The target is a DUF5069 domain-containing protein from a Chloroflexota bacterium. Its sequence, which may be one domain of a longer protein: MSQPPIERPFRPRARDVTVDGVPWIARMSDKAKAFAGGYIDEYIYPCPIDRRVLAQLQLSSEDFIQLAVEAASDEQLAEDVRSHVAELRKAQVA
The starting binder is a nanobody, numbered sequentially along the chain shown: DVQLQESGGGLVQAGGSLRLSCAASGSILSLAIIGWWRQAPGKEREFVARILSNGNIALADSVKGRFTISIDSAENTLALQMNRLKPEDTAVYYCFAYRDDEYWGQGTQVTVSS

This is the structural model for those sequences.
Amino acid sequence: MSQPPIERPFRPRARDVTVDGVPWIARMSDKAKAFAGGYIDEYIYPCPIDRRVLAQLQLSSEDFIQLAVEAASDEQLAEDVRSHVAELRKAQVA
Amino acid sequence: DVQLQESGGGLVQAGGSLRLSCAASGSILSLAIIGWWRQAPGKEREFVARILSNGNIALADSVKGRFTISIDSAENTLALQMNRLKPEDTAVYYCFAYRDDEYWGQGTQVTVSS
């Protein structure tokens, strides 16, 4: 009773919904949360498209789960992803 | 290749308690998700509880207030404390982990009698 029931079947946001101008991330975030919460139903995380997007973001599937679960909003998720990329670029600068 | 081994299942009367343990090969703290799922006869496997690597905990609504999930990092084990057990909690309980792949234990039977 502490939160509303999760609507079944689970359905992530559409492929073209953007986060910070980037498609797929909203859908992937919904799937990552559902996977970690045990309600992903017939959807797959990480699916082949998730893997390509994560590679482009230089994020592992497990790190993205944590970002998705902890983000209070799509804007916070975008900020956390940007911070991750900035840390990687800092490690590359010698 | 994470190997998971459950223990602590058994027969208990309604209202009673049981504590399940899951031993993991390798460091349990390196896992992105560690948790418990259960499957009653004739039903689909269902989520019970999990912990993320940052300590974030989620439990299924049906067990909130009755079950507690925890990690003992010194013993490298996951625990599920199950209190105020009901006949509907009767199931095989599986330890589950995720890193780059899903890993499952063999399961341990919990039977709650009226």
Every structure and every ranking below is computed, not measured, so any effect on binding described here is a prediction.

## Trial 1: I33V

I33 sits in CDR1, the first of the nanobody's three binding loops. In the starting design, which is the first incumbent, its greasy side chain rests against F35 and A36 on a helix of the target. The edit swaps it for valine, which is equally greasy but one carbon smaller.

The variant ranks far lower than the incumbent, which stays in place. The model no longer finds a trustworthy placement for the complex, so there are no new contacts to read. A likely reason is size: valine may fill the space beside F35 and A36 less completely.

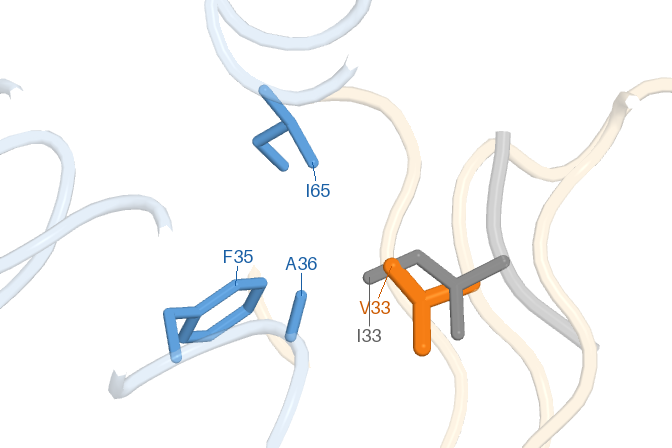
Close-up of I33V beside the target's F35, A36 and I65, with the old side chain in gray, the new one in orange and the target's residues in blue. Here and below, any dashes link polar atoms that lie close in one sampled model; the text follows the consensus of the predictions, so the two can differ.

## Trial 2: A32I/L52F/S53N

Three edits arrive together. In CDR1, A32 lies against the target's E62 and becomes the bulkier isoleucine. In CDR2, the second binding loop, L52 rests on V69 and becomes phenylalanine, while S53, hydrogen-bonded to Q66, becomes asparagine.

Against the incumbent, this triple variant is ranked far lower, and none of its edits is kept. Its pose is too uncertain to show what the new residues would touch. Added bulk at 32 and 52 may be hard to fit, but the trial cannot say which edit does the harm.

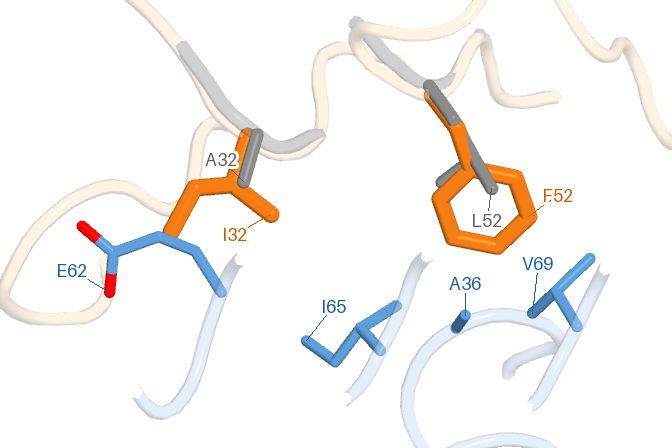
Close-up of L52F and A32I, laid onto the earlier design's pose, near the target's A36, E62, I65 and V69.

## Trial 3: I33Y/L52V/F96M

Again the starting design is the parent. I33, against the target's F35 and A36, becomes tyrosine, which is larger and carries a hydroxyl. L52, against V69, becomes the smaller valine. F96, in the third binding loop, CDR3, only grazes F35 and becomes methionine, which is flexible and not aromatic.

The outcome is a far lower rank, and the incumbent stands. With no reliable pose, the contacts cannot explain why. Two of the edits change the size of side chains that meet the target directly, which is a plausible source of trouble, but the three effects cannot be separated.

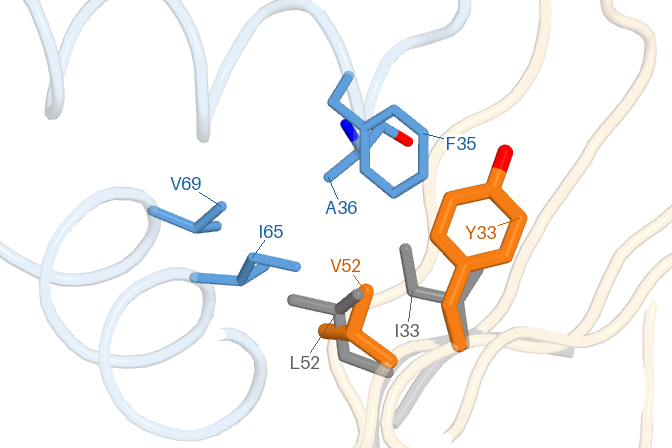
Close-up of I33Y and L52V, laid onto the earlier design's pose, near the target's F35, A36, I65 and V69.

## Trial 4: R50N

R50, in CDR2, has a long, positively charged side chain. It hydrogen-bonds to the backbone of the target's A36 and also lies against that residue. Asparagine is polar too, but shorter and uncharged.

Ranked far lower, the variant is dropped. The predicted complex loses its definition, and no contact for N50 can be relied on. Asparagine can still form hydrogen bonds, so the likelier problem is length: the shorter side chain may not reach the backbone of A36.

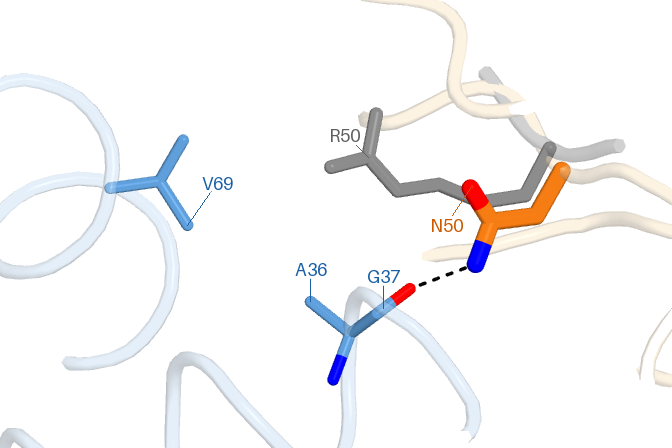
Close-up of R50N near the target's A36, G37 and V69.

## Trial 5: L52I

This edit takes L52 alone. In the incumbent it rests on V69, on a second helix of the target. Isoleucine has the same number of atoms and much the same greasiness as leucine, but it branches closer to the backbone.

The incumbent survives, because the variant ranks far lower. No dependable pose comes back for I52. Since size and polarity hardly change, the shape of the side chain is the natural suspect.

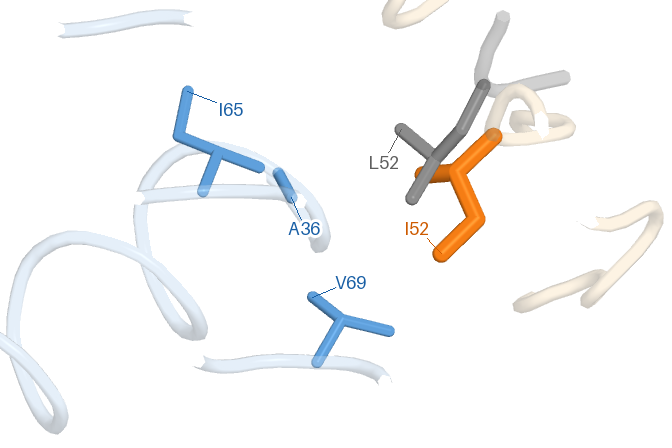
Close-up of L52I near the target's A36, I65 and V69.

## Trial 6: A32F/A58L/E102Q

A32, beside the target's E62, becomes the large aromatic phenylalanine. A58, in CDR2, has no steady contact with the target and becomes leucine. E102, in CDR3, lies against F35 and becomes glutamine, which is similar in size but has no charge.

Together, the three edits rank far lower than the incumbent, so all are set aside. The model gives no placement firm enough to interpret. The largest change in bulk is at 32, next to a charged residue, which makes it a reasonable suspect but not a proven one.

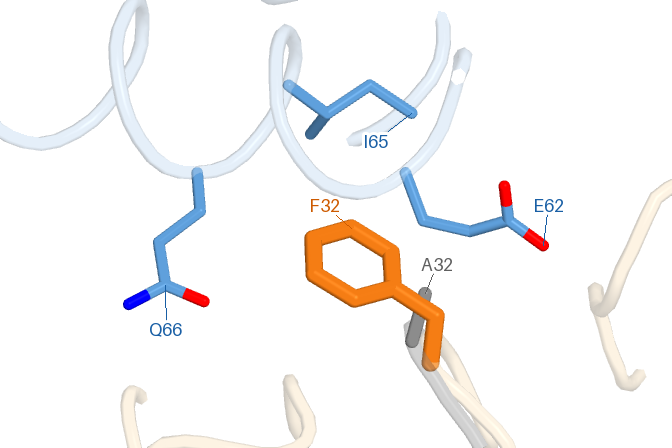
Close-up of A32F near the target's E62, I65 and Q66.

## Trial 7: R99K

R99, in CDR3, makes only glancing contact with the target's S61 and E62. Lysine keeps the positive charge on a somewhat different side chain.

This variant ranks higher and becomes the incumbent, so K99 is carried forward. K99 itself still only brushes E62. Next to it, the binder's D100 now makes a hydrogen bond to E62 through its own backbone. That added bond may account for the gain, while the retained positive charge still suits an acidic neighbor.

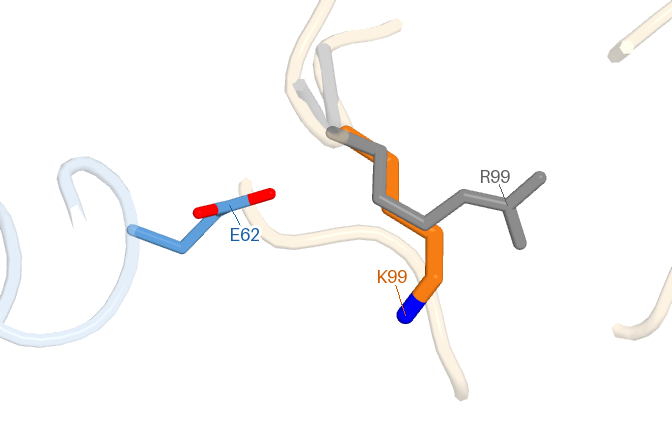
Close-up of R99K near the target's E62.

## Trial 8: Y98T

Y98, in CDR3, is among the busiest residues of the incumbent. It lies against the target's F35, E62 and I65 and hydrogen-bonds to S61. Threonine keeps a hydroxyl but is much smaller and has no aromatic ring.

The edit sends the design far down the ranking, and Y98 stays. No confident complex is predicted with T98. Because a hydroxyl is still present, the missing bulk and ring are the more likely cause.

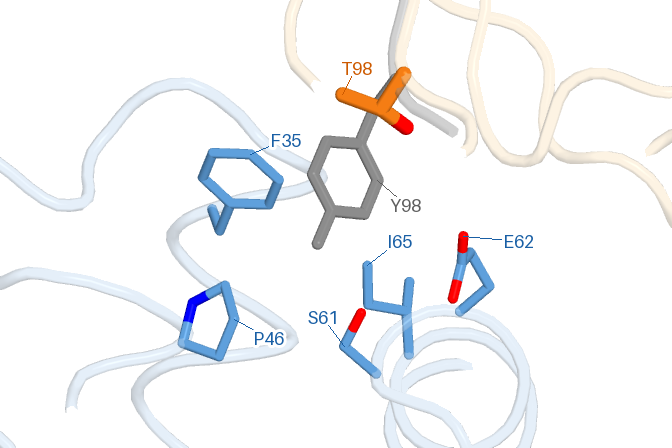
Close-up of Y98T, laid onto the earlier design's pose, near the target's F35, P46, S61, E62 and I65.

## Trial 9: A32V

Here position 32 changes by itself. The small A32 sits against the target's E62, and valine adds two carbons to it.

Far lower is the verdict, and alanine is retained. The model cannot place this variant with any assurance. Valine brings more greasy bulk up against a charged residue, which probably suits this spot poorly.

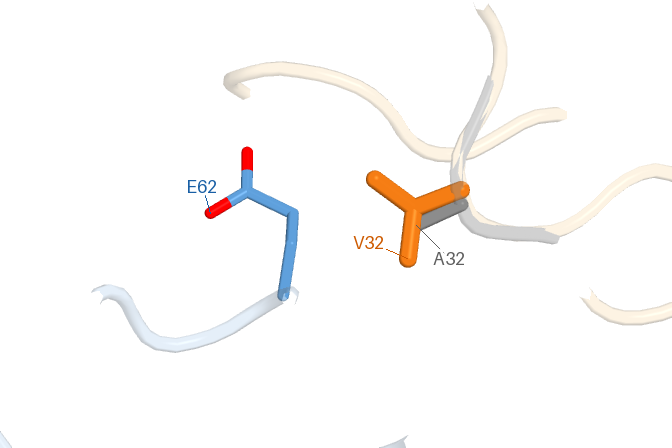
Close-up of A32V, laid onto the earlier design's pose, near the target's E62.

## Trial 10: I33L

I33 still lies against the target's F35 and A36. Leucine matches it in size and greasiness but branches farther from the backbone.

The two designs rank about level, so the incumbent is unchanged and I33 stays for now. L33 keeps its place against A36 but no longer rests on F35. Its similar size may be why this swap costs little, where the smaller valine of trial 1 fared badly.

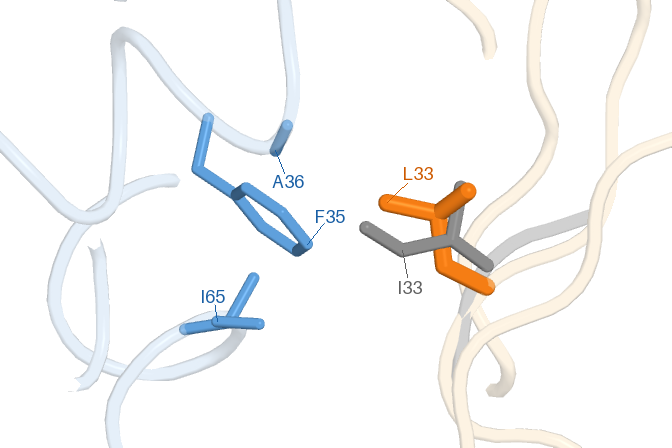
Close-up of I33L near the target's F35, A36 and I65.

## Trial 11: A58L

A58, in CDR2, has no steady contact with the target in the incumbent. This edit, made alone, gives the position a longer, greasy side chain.

A higher rank follows, and L58 joins K99 in the new incumbent. The leucine now rests on the target's G37. The probable benefit is extra nonpolar contact from a position that previously offered none.

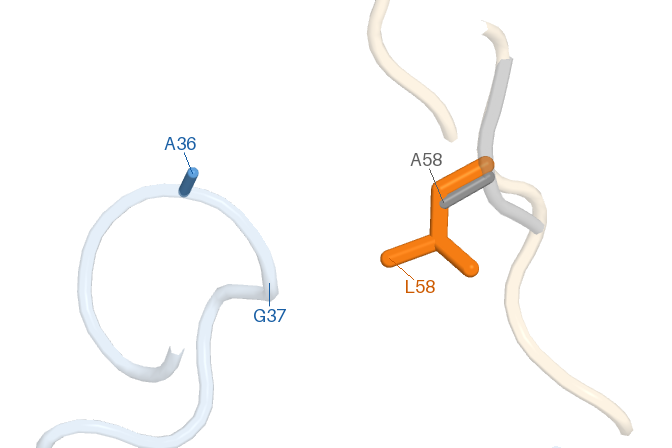
Close-up of A58L near the target's A36 and G37.

## Trial 12: I33L/S53N/D100G

Three edits are combined on the new incumbent. I33, against the target's F35 and A36, becomes leucine. S53, hydrogen-bonded to Q66, becomes asparagine. D100, in CDR3, becomes glycine, which has no side chain beyond a hydrogen. D100 forms a salt bridge with the target's R51 and a hydrogen bond from its backbone to E62, but its negative charge also sits close to the negative E62.

The combination ranks higher, and all three edits enter the incumbent. L33 touches A36 only, N53 merely skims Q66, and G100 keeps the backbone hydrogen bond to E62 while the salt bridge is gone. Relief from the like charges at E62 could outweigh that loss, but the trial does not isolate any one edit.

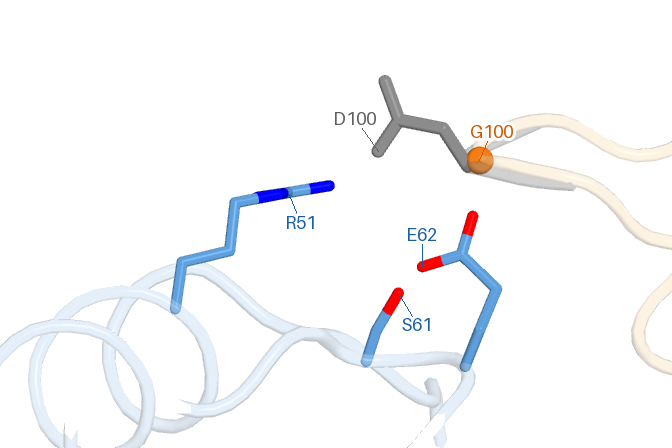
Close-up of D100G near the target's R51, S61 and E62.

## Trial 13: N54T

N54, in CDR2, lies against the target's Q66 and hydrogen-bonds to E70. Threonine is also small and polar, with a hydroxyl in place of the amide.

This one ranks lower, though not drastically, and N54 is kept. T54 preserves both contacts, and the neighboring N53 even gains a hydrogen bond to Q66. The listed contacts therefore do not explain the drop.

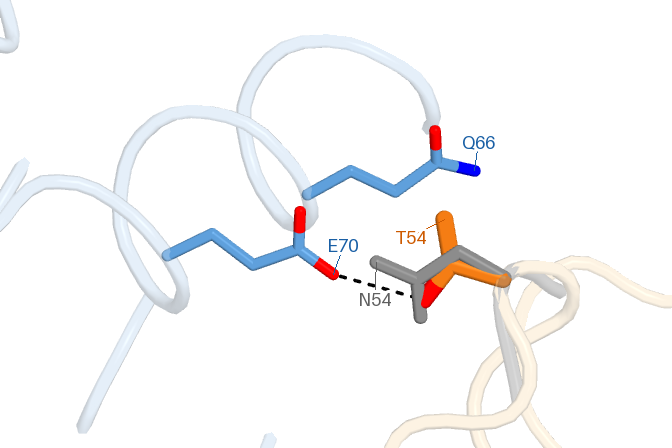
Close-up of N54T near the target's Q66 and E70.

## Trial 14: Y98L

Y98 is still in contact with the target's F35, E62 and I65 and hydrogen-bonded to S61. Leucine is greasy, but it has neither the ring nor the hydroxyl.

The incumbent holds by a wide margin, as the variant ranks far lower. Its predicted pose cannot be trusted. Greasiness alone does not seem to be enough here, and the absence of an aromatic ring is a shortcoming L98 shares with T98 from trial 8.

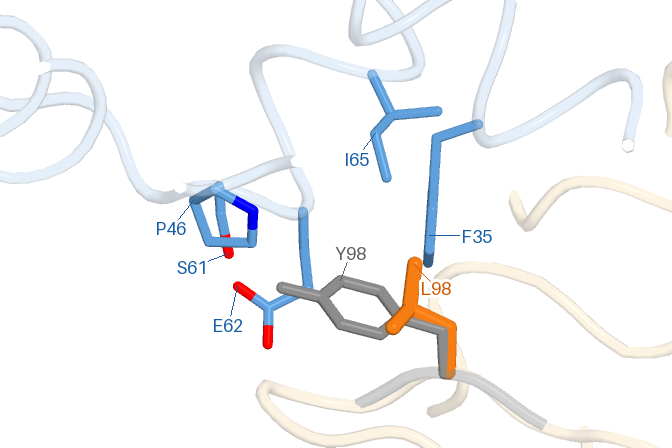
Close-up of Y98L, laid onto the earlier design's pose, near the target's F35, P46, S61, E62 and I65.

## Trial 15: L58I

L58, the leucine gained in trial 11, rests on the target's G37. Isoleucine is just as large and greasy, but branches closer to the backbone.

Despite the similarity, the variant is ranked far lower, and leucine remains. No settled pose emerges for I58. As at position 52, shape is the main difference left to blame.

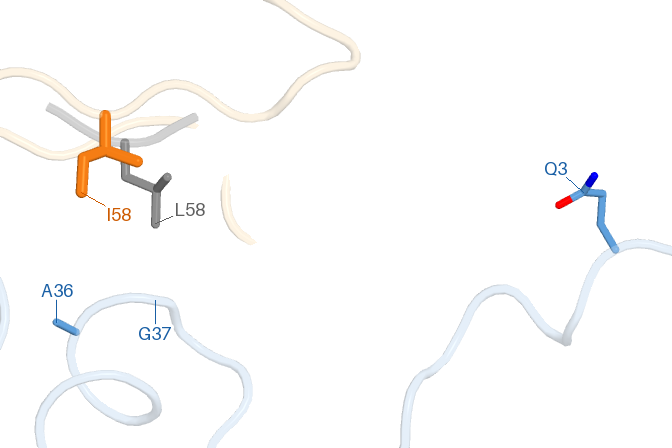
Close-up of L58I near the target's Q3, A36 and G37.

## Trial 16: R50H/Y98K/G100N

R50 hydrogen-bonds to the backbone of the target's A36 and becomes the shorter histidine. Y98, with its contacts to F35, E62, I65 and S61, becomes the charged, non-aromatic lysine. G100, whose backbone hydrogen-bonds to E62, becomes asparagine and so gains a side chain.

The triple variant ranks far lower, leaving the incumbent untouched. The complex is not confidently predicted. Losing both the reach of R50 and the ring of Y98 is a plausible cause, though the edits cannot be told apart.

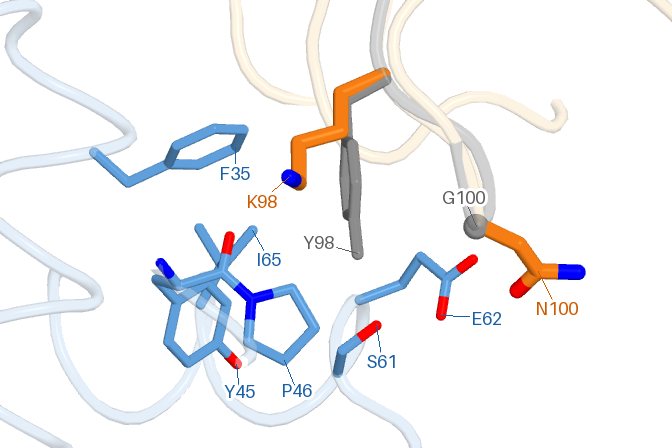
Close-up of Y98K and G100N, laid onto the earlier design's pose, near the target's F35, Y45, P46, S61, E62 and I65.

## The overall best

The best design is the one reached in trial 12, which carries I33L/S53N/A58L/R99K/D100G. It ranks far higher than the starting design, and its predicted interface is held with moderate confidence. Its sequence: DVQLQESGGGLVQAGGSLRLSCAASGSILSLALIGWWRQAPGKEREFVARILNNGNILLADSVKGRFTISIDSAENTLALQMNRLKPEDTAVYYCFAYKGDEYWGQGTQVTVSS

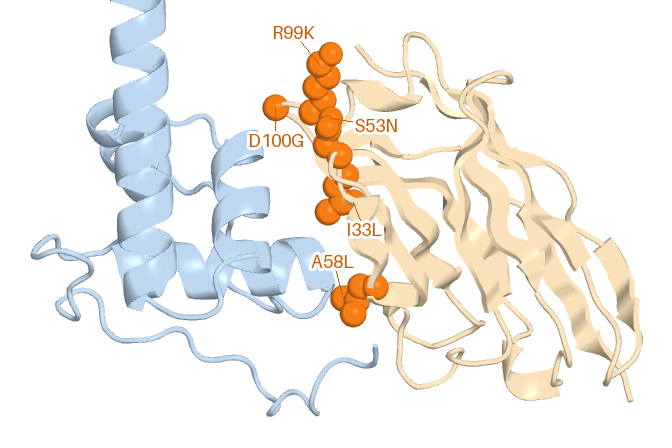
The whole final complex, with the target in pale blue, the binder in pale orange and the side chains that differ from the start as orange spheres.

## What this target wants from a binder

The predictions favor a tyrosine at 98, where an aromatic ring can lie against the target's F35, E62 and I65 while the residue hydrogen-bonds to S61. Threonine and leucine each fail there alone. They also favor an arginine at 50, long enough to reach the backbone of A36; asparagine fails alone, and histidine fails only in company.

The greasy positions are particular about shape. Leucine is favored at 52, against V69, and at 58, against G37, and isoleucine fares badly at both. Position 33 accepts isoleucine or leucine near A36, but not valine. Position 32, beside E62, should stay as small as alanine.

Around the acidic E62, a lysine at 99 is favored over arginine. Glycine at 100 is compatible with the best design, though its own share of the gain is unknown. At 54, asparagine, which meets Q66 and E70, is preferred to threonine for reasons the contacts do not reveal. N56, hydrogen-bonded to E70, and the framework residues W37 and F47, against G37 and G38, belong to the interface but are never tested. E102, against F35, is changed only alongside other edits, so its importance remains open.

What to avoid, then, is trimming Y98 or R50, adding bulk at 32, and assuming that greasy side chains of equal size are interchangeable.